Side-chain swaps in a nanobody against a YXWGXW repeat protein

The target was a YXWGXW repeat-containing protein from a Cloacimonadota bacterium.

Target: MEVMMKVLRKLNWLLLFGFILTTSCTAGTVYVRQTPPKVIVEVKPAKPYKTAVWISGYWKWNKRRHKYVWINGHWKKVKHGKTWKTGFWKQTPQGWIWVKGYWK

Starting nanobody, numbered sequentially: QVQLVESGGGLVQAGGSLRLSCAASGFTFSSADAYWYRQAPGKEREWVAAILGEDDSTEYADSVKGRFTISRDNAKNTVYLQMNSLKPEDTAVYYCYVVHDGSYWGQGTQVTVSA

Predicted structure:
């Protein structure tokens, strides 16, 4: 009786954690059915220092507004020995997904 | 909403000093890259100085090295440009430019340096 009650309490705790963790994990990824607009050709501000690299602007999906919002590009100091790989929208059978840019 | 307000511009004689401020609201400067740019009449907007959010390192255009100093006060959420030994060719509208989840411009402050 007592051992069974302790096991049931542990299972109930694990189910609550599992549900919370599962819910948190599922909140992060969105496929977008709407086609991204054309990228905006930006007028870059003058390049600052020699190690600056331009990070292009992009259309970001705003889930609450159900629309794309333009995020302006900017200059960023290059990470030593690395090259910036620009992000892009990838079309899949489930819709569009953003592939984030990264340093390679 | 991100808002940047520049202040501290004005008329000054050559050899004088001014201190520009860029106060931010709607975000915290502590990890943002901040820049000063300027635009003289009939010219393209040019870079002046930067302070980087990662390590507070600073960079300067060659034309202002040794005369201008960029700094940040995170408690006041403000970036400064101390301009010393001002010259007539420093006359311009000075703009704050901040990178924090995108990029943002202030509206500019006029600096006029008379001979």
């Amino acid at each position: 009786m007592e051992v069974m009650m302790k096991v049931l309490r542990k299972l109930n705790w694990l189910l609550l954690f599992g549900f919370i963790l599962t819910t948190s994990c599922t909140a992060g990824t969105v496929y977008v059915r709407q086609t991204p607009p054309k990228v905006i050709v930006e007028v870059k501000p003058a390049k600052p220092y020699k190690t600056a690299v331009w990070i292009s602007g992009y259309w970001k999906w705003n889930k609450r507004r159900h629309k794309y919002v333009w995020i302006n590009g900017h200059w960023k100091k290059v990470k030593h020995g690395k090259t910036w790989k620009t992000g892009f929208w990838k079309q899949t059978p489930q819709g569009w997904i953003w592939v984030k840019g990264y340093w390679k | 909403q991100v808002q940047l307000v520049e202040s501290g511009g004005g008329l000054v004689q050559a050899g004088g000093s001014l201190r520009l401020s860029c106060a931010a609201s709607g975000f915290t400067f502590s990890s943002a890259d901040a820049y000063w740019y300027r635009q003289a009449p009939g010219k393209e907007r040019e870079w002046v100085a930067a302070i980087l959010g990662e390590d507070d390192s600073t960079e300067y255009a060659d034309s202002v090295k040794g005369r201008f100093t960029i700094s940040r006060d995170n408690a006041k959420n403000t970036v400064y440009l101390q301009m010393n030994s001002l010259k007539p060719e420093d006359t311009a509208v000075y703009y704050c430019y901040v990178v924090h989840d995108g990029s943002y411009w202030g509206q500019g402050t006029q600096v006029t340096v008379s001979a």

All structures and binding changes here came from computer predictions, not lab measurements.

The first step swapped in Y35P and L52S. The binder's Y35, in CDR1, lay against target P48 and Y49 and hydrogen-bonded to the W75 backbone, while its L52, in CDR2, met target Y49 and K77. Following these swaps, the complex showed severely impaired predicted binding. No reliable pose emerged; proline may have distorted the binder's strand, and both swaps removed nonpolar surface.

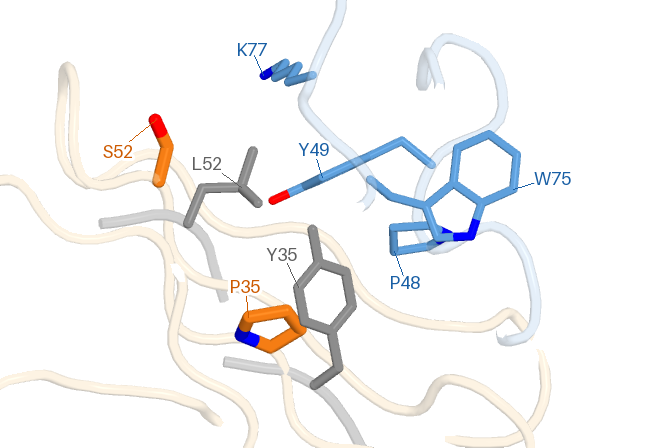
Y35P and L52S, old side chains gray and new orange, with target P48, Y49, W75 and K77 in blue. The close-ups each come from a single predicted structure, whose polar contacts are dashed; a bond that most other predictions lack is treated as absent in the text.

S31G changed a CDR1 residue without lasting contacts, and D101R a CDR3 residue that grazed target K60. Placed in the starting design, they left predicted binding about where it was, and were not kept. G31 stayed free and R101 only brushed target I71, so both positions seemed peripheral in this design.

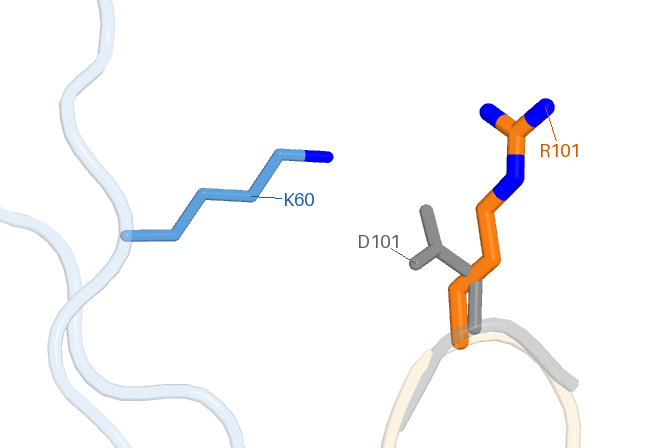
D101R with target K60.

L52D put a charge where leucine met target Y49 and K77, and S103Y replaced a CDR3 serine hydrogen-bonded to the target's G73 backbone. This pair worsened modelled binding sharply. The binder could not be placed reliably, perhaps because aspartate suited that surface poorly or tyrosine lacked room.

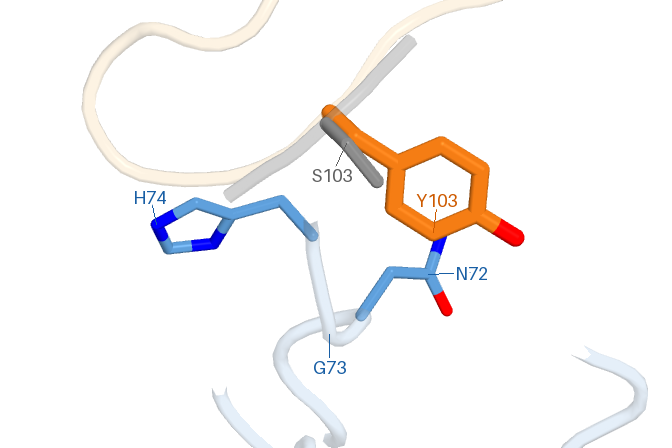
S103Y overlaid on the earlier pose, with target N72, G73 and H74.

F29V altered a CDR1 residue off the interface, and Y35F took the hydroxyl from the ring beside target P48, Y49 and W75. They yielded a binder predicted to grip more firmly, which became the working design. F35 kept P48 but lost Y49 and the W75 hydrogen bond, and the binder's Y97 eased off target P45. These contacts did not explain the gain.

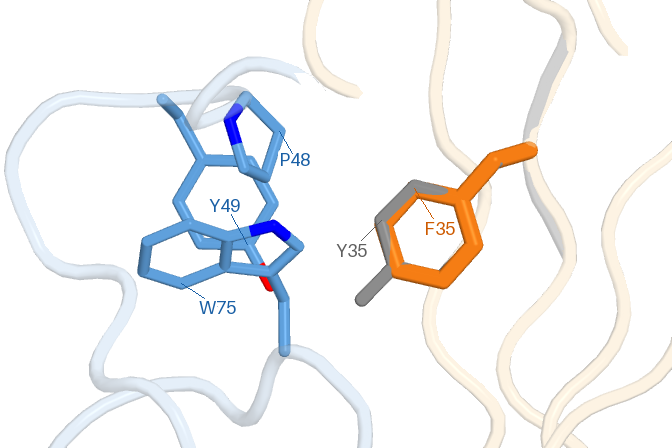
Y35F with target P48, Y49 and W75.

Next came D33Y and Y97I. D33, in CDR1, had skimmed target W75 and K76, and Y97, in CDR3, sat loosely among target P45, W54, G73, H74 and W75. Following the swaps, predicted binding was far weaker. There was no trustworthy pose, though added bulk at 33 or the lost ring at 97 may have been responsible.

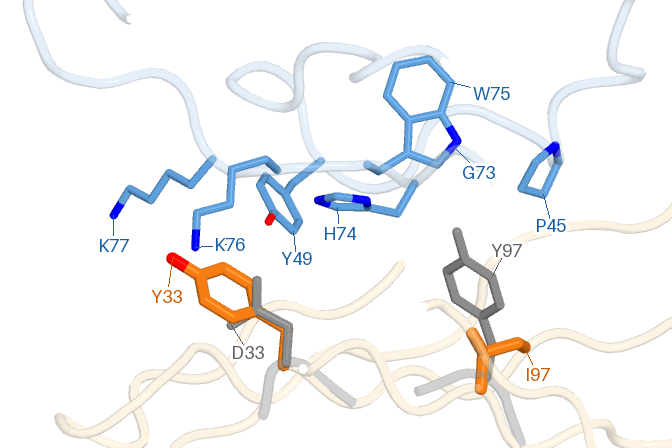
D33Y and Y97I overlaid on the earlier pose, with target P45, H74, W75 and K76.

D33F and Y97T changed the same positions, joined by G102Q, where a CDR3 glycine had grazed target I71, N72 and H74. In the working design, they shifted computed binding very unfavorably. Again no pose was dependable, and the same suspects applied, along with lost glycine flexibility.

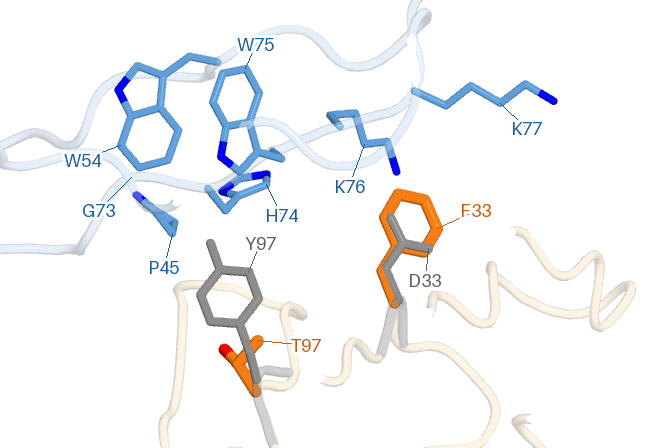
D33F and Y97T overlaid on the earlier pose, with target P45, W54, W75 and K76.

E59T shortened a CDR2 residue resting on target Y49, and S103T branched the serine that hydrogen-bonded to target N72 and G73. The combination worsened predicted binding. T59 scarcely reached Y49, while T103 bonded to N72 and leaned on N72 and H74 but lost G73. Either loss could have outweighed the new packing.

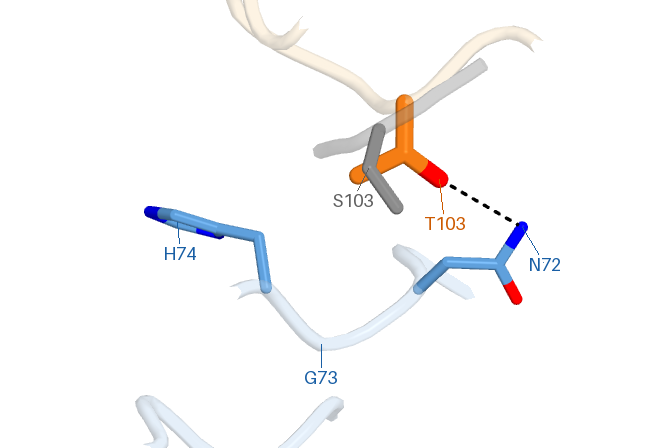
S103T with target N72, G73 and H74.

L52I reshaped the leucine against target Y49 and K77, and V99H replaced a CDR3 valine against target H74. They yielded a binder expected to grip less firmly. I52 kept only Y49, H99 packed against and hydrogen-bonded to H74, and the binder's E59 gained a salt bridge to K77. Perhaps these polar contacts did not repay the cost of shedding water.

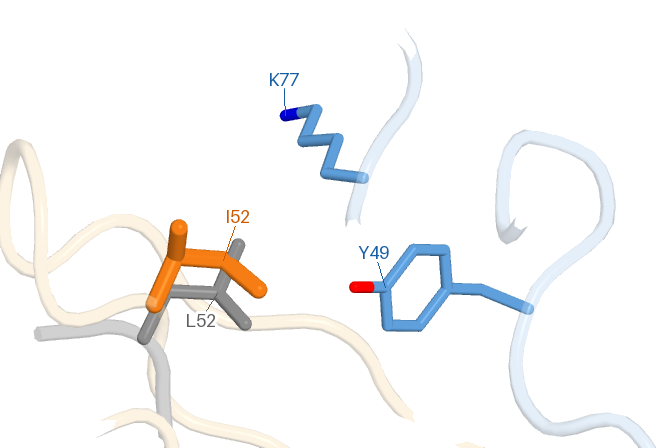
L52I with target Y49 and K77.

D33Q, F35K and S103W replaced residues that had, respectively, skimmed target W75 and K76, covered P48, and bonded to N72 and G73. Following them, the complex showed greatly impaired modelled binding. No clear pose remained. A charge against P48 and a large ring at 103 were both plausible causes.

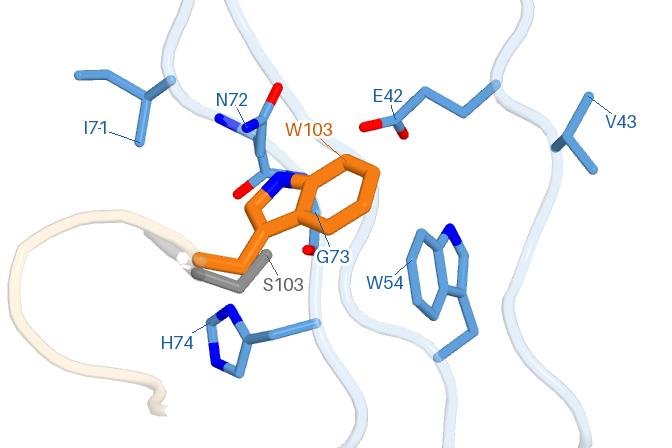
S103W overlaid on the earlier pose, with target W54, N72, G73 and H74.

S31G and A32N changed CDR1 residues without steady contacts, while Y97W enlarged the ring sitting loosely near target P45, W54, G73, H74 and W75. Placed in the working design, they shifted predicted binding favorably, and all were carried forward. G31 and N32 stayed free, but W97 pressed against P45, W54, H74 and W75, and the binder's A50 eased off target Y49. The broader indole probably filled this ring-lined patch better, though it was not tested alone.

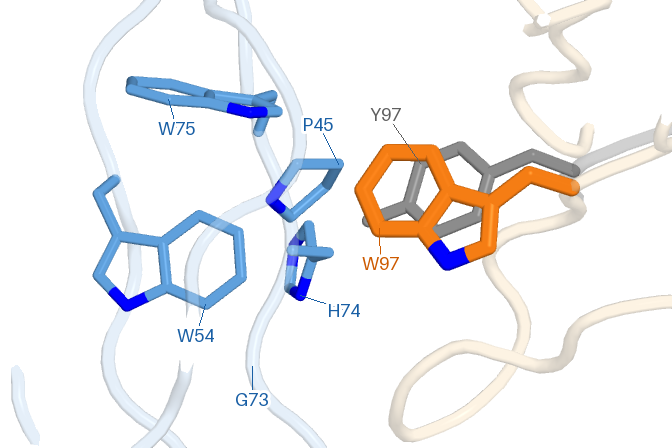
Y97W with target P45, W54, H74 and W75.

A50T enlarged a CDR2 alanine just touching target Y49, and G102K replaced the glycine near target I71, N72 and H74. This pair made predicted binding much worse. T50 packed against Y49 and K102 against I71, but a salt bridge that the working design now had, from its D101 to target K60, disappeared. Lysine may have reshaped the loop or competed for the neighboring aspartate.

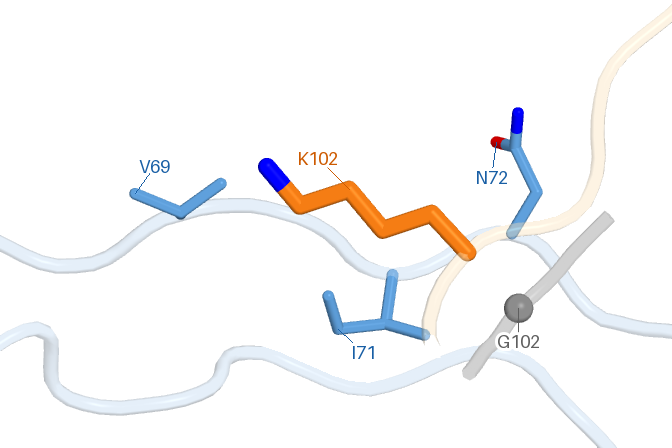
G102K with target V69, I71 and N72.

V99T added polarity against target H74, and D101S removed the charge paired with target K60. They yielded a binder predicted to grip far less firmly. T99 kept H74, but S101 found no partner, the binder's D33 lost a salt bridge to target K76, and its W97 left target W54. The loosening apparently spread beyond the swapped positions.

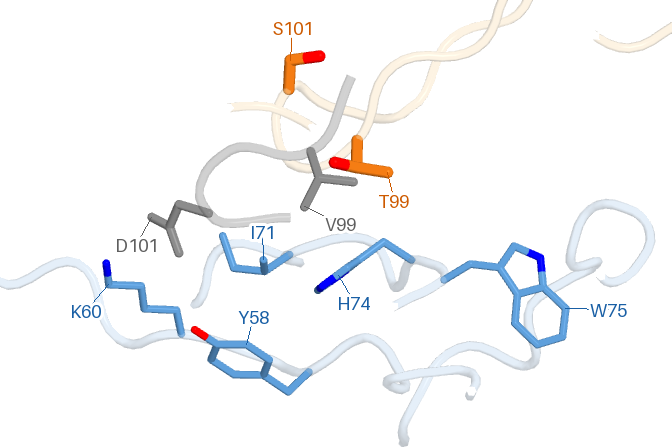
V99T and D101S with target K60 and H74.

D33E and D101S changed the aspartates paired with target K76 and K60, while A50L added bulk beside target Y49. Following these swaps, computed binding fell steeply. No credible pose was found; disturbed charge pairs or crowding at Y49 could have been responsible.

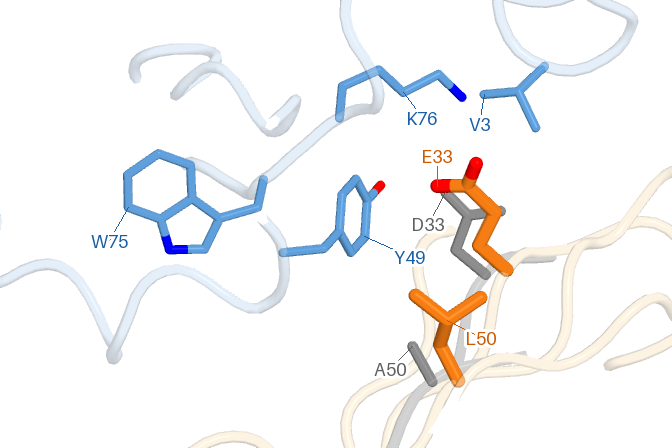
D33E and A50L with target Y49, W75 and K76.

W97Y shrank the ring against target P45, W54, H74 and W75, and D101Y replaced the partner of target K60. In the working design, they shifted predicted binding unfavorably. Y97 touched its patch only lightly and Y101 merely brushed target I71, so lost packing and the lost salt bridge may both have mattered.

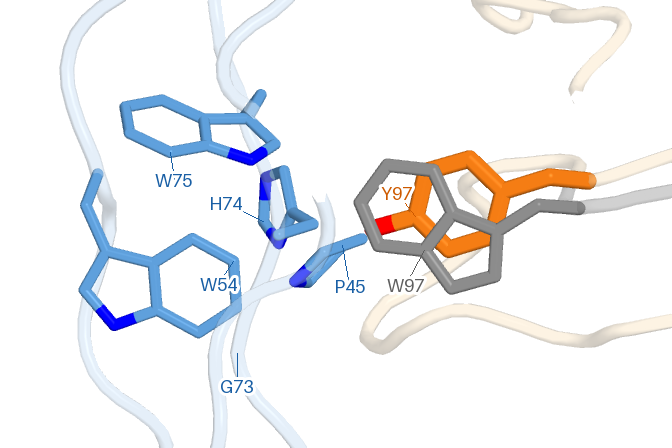
W97Y with target P45, W54, H74 and W75.

D101W and S103L put hydrophobic groups where the binder had made polar links to target K60, N72 and G73. These worsened modelled binding severely. The pose moved, neither new residue held a contact, and the binder's W97 lost target W54, suggesting that the polar links had helped position CDR3.

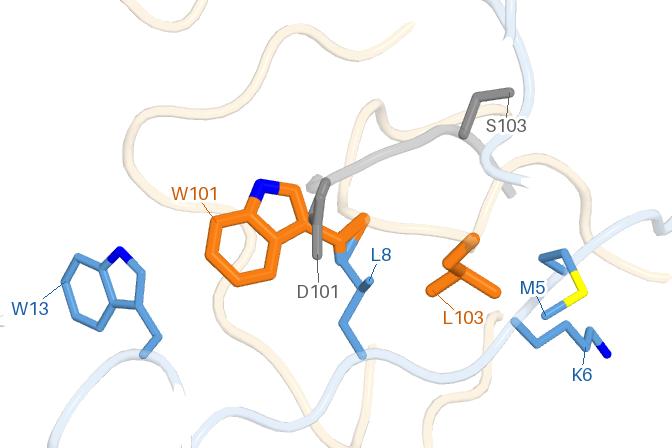
S103L and D101W, with the old binder overlaid on the new pose, and target M5, K6, L8 and W13.

W97M, V99T and S103T changed the indole against target P45, W54, H74 and W75, the valine on H74, and the serine bonded to N72 and G73. They yielded a binder with a weaker predicted grip. T99 kept H74, T103 kept only G73, and M97 held nothing steadily. A new hydrogen bond from the binder's D101 to target Y58 apparently could not compensate.

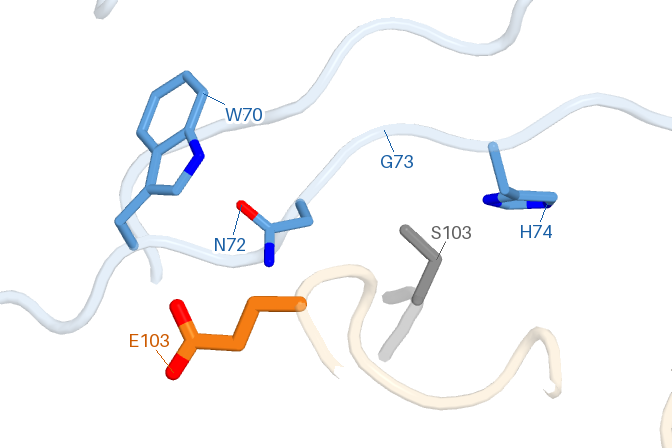
S103E overlaid on the earlier pose, with target W70, N72, G73 and H74.

Correction on order: the S103E swap belonged to a step made just before that triple swap, together with A50P. The binder's A50 had grazed target Y49, and its S103 had bonded to target N72 and G73. Following the pair, predicted binding was badly impaired. No reliable pose emerged, possibly because proline strained the strand or glutamate fitted poorly against the target's backbone.

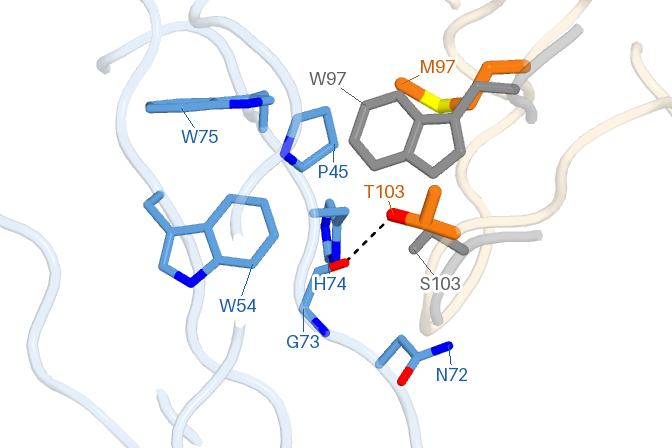
W97M and S103T with target P45, W54, N72, G73, H74 and W75.

L52V trimmed the leucine resting on target K77, and E59Y replaced the glutamate against target Y49. Placed in the working design, they shifted predicted binding favorably, and both were kept. Y59 lay against Y49 and hydrogen-bonded to K77, while V52 only grazed both. The binder's A50 regained Y49, and its D33 lost the bridge to target K76. Tyrosine plausibly served both neighbors with its ring and hydroxyl, though neither swap was isolated.

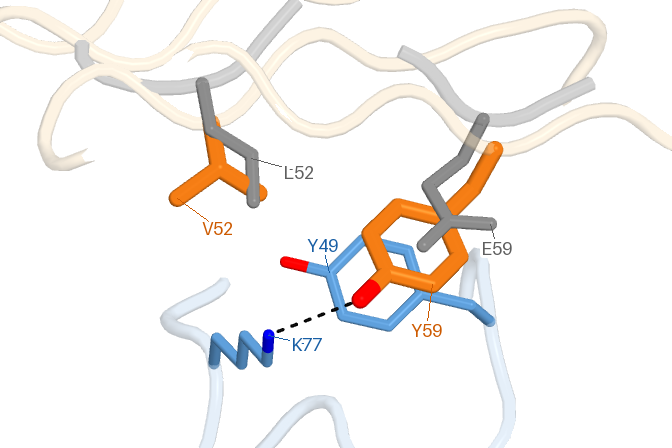
E59Y and L52V with target Y49 and K77.

The best design carried F29V, S31G, A32N, Y35F, L52V, E59Y and Y97W, and was predicted to bind far better than the start.

Its sequence: QVQLVESGGGLVQAGGSLRLSCAASGFTVSGNDAFWYRQAPGKEREWVAAIVGEDDSTYYADSVKGRFTISRDNAKNTVYLQMNSLKPEDTAVYYCWVVHDGSYWGQGTQVTVSA

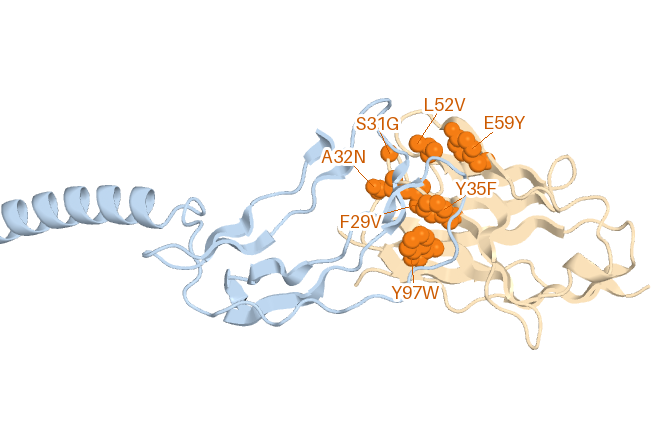
The whole final complex, target pale blue and binder pale orange, with side chains that differ from the start as orange spheres.

The predictions favored aromatic cover for the target's P45 to Y49 loop, supplied by the binder's F35, Y59 and framework Y37, W47 and W105, with a small A50 alongside. Y37 also bonded to the target's A46 backbone, and Y59 to target K77. In CDR3, they favored tryptophan at 97 for target P45, W54, H74 and W75, valine at 99 for H74, aspartate at 101 for K60, glycine at 102, and serine at 103 for N72 and G73. They disfavored variants with proline at 35 or 50, charge at 35 or 52, smaller residues at 97, or larger ones at 33, 50, 102 or 103. Because swaps always came in groups, each single-position preference remained an inference.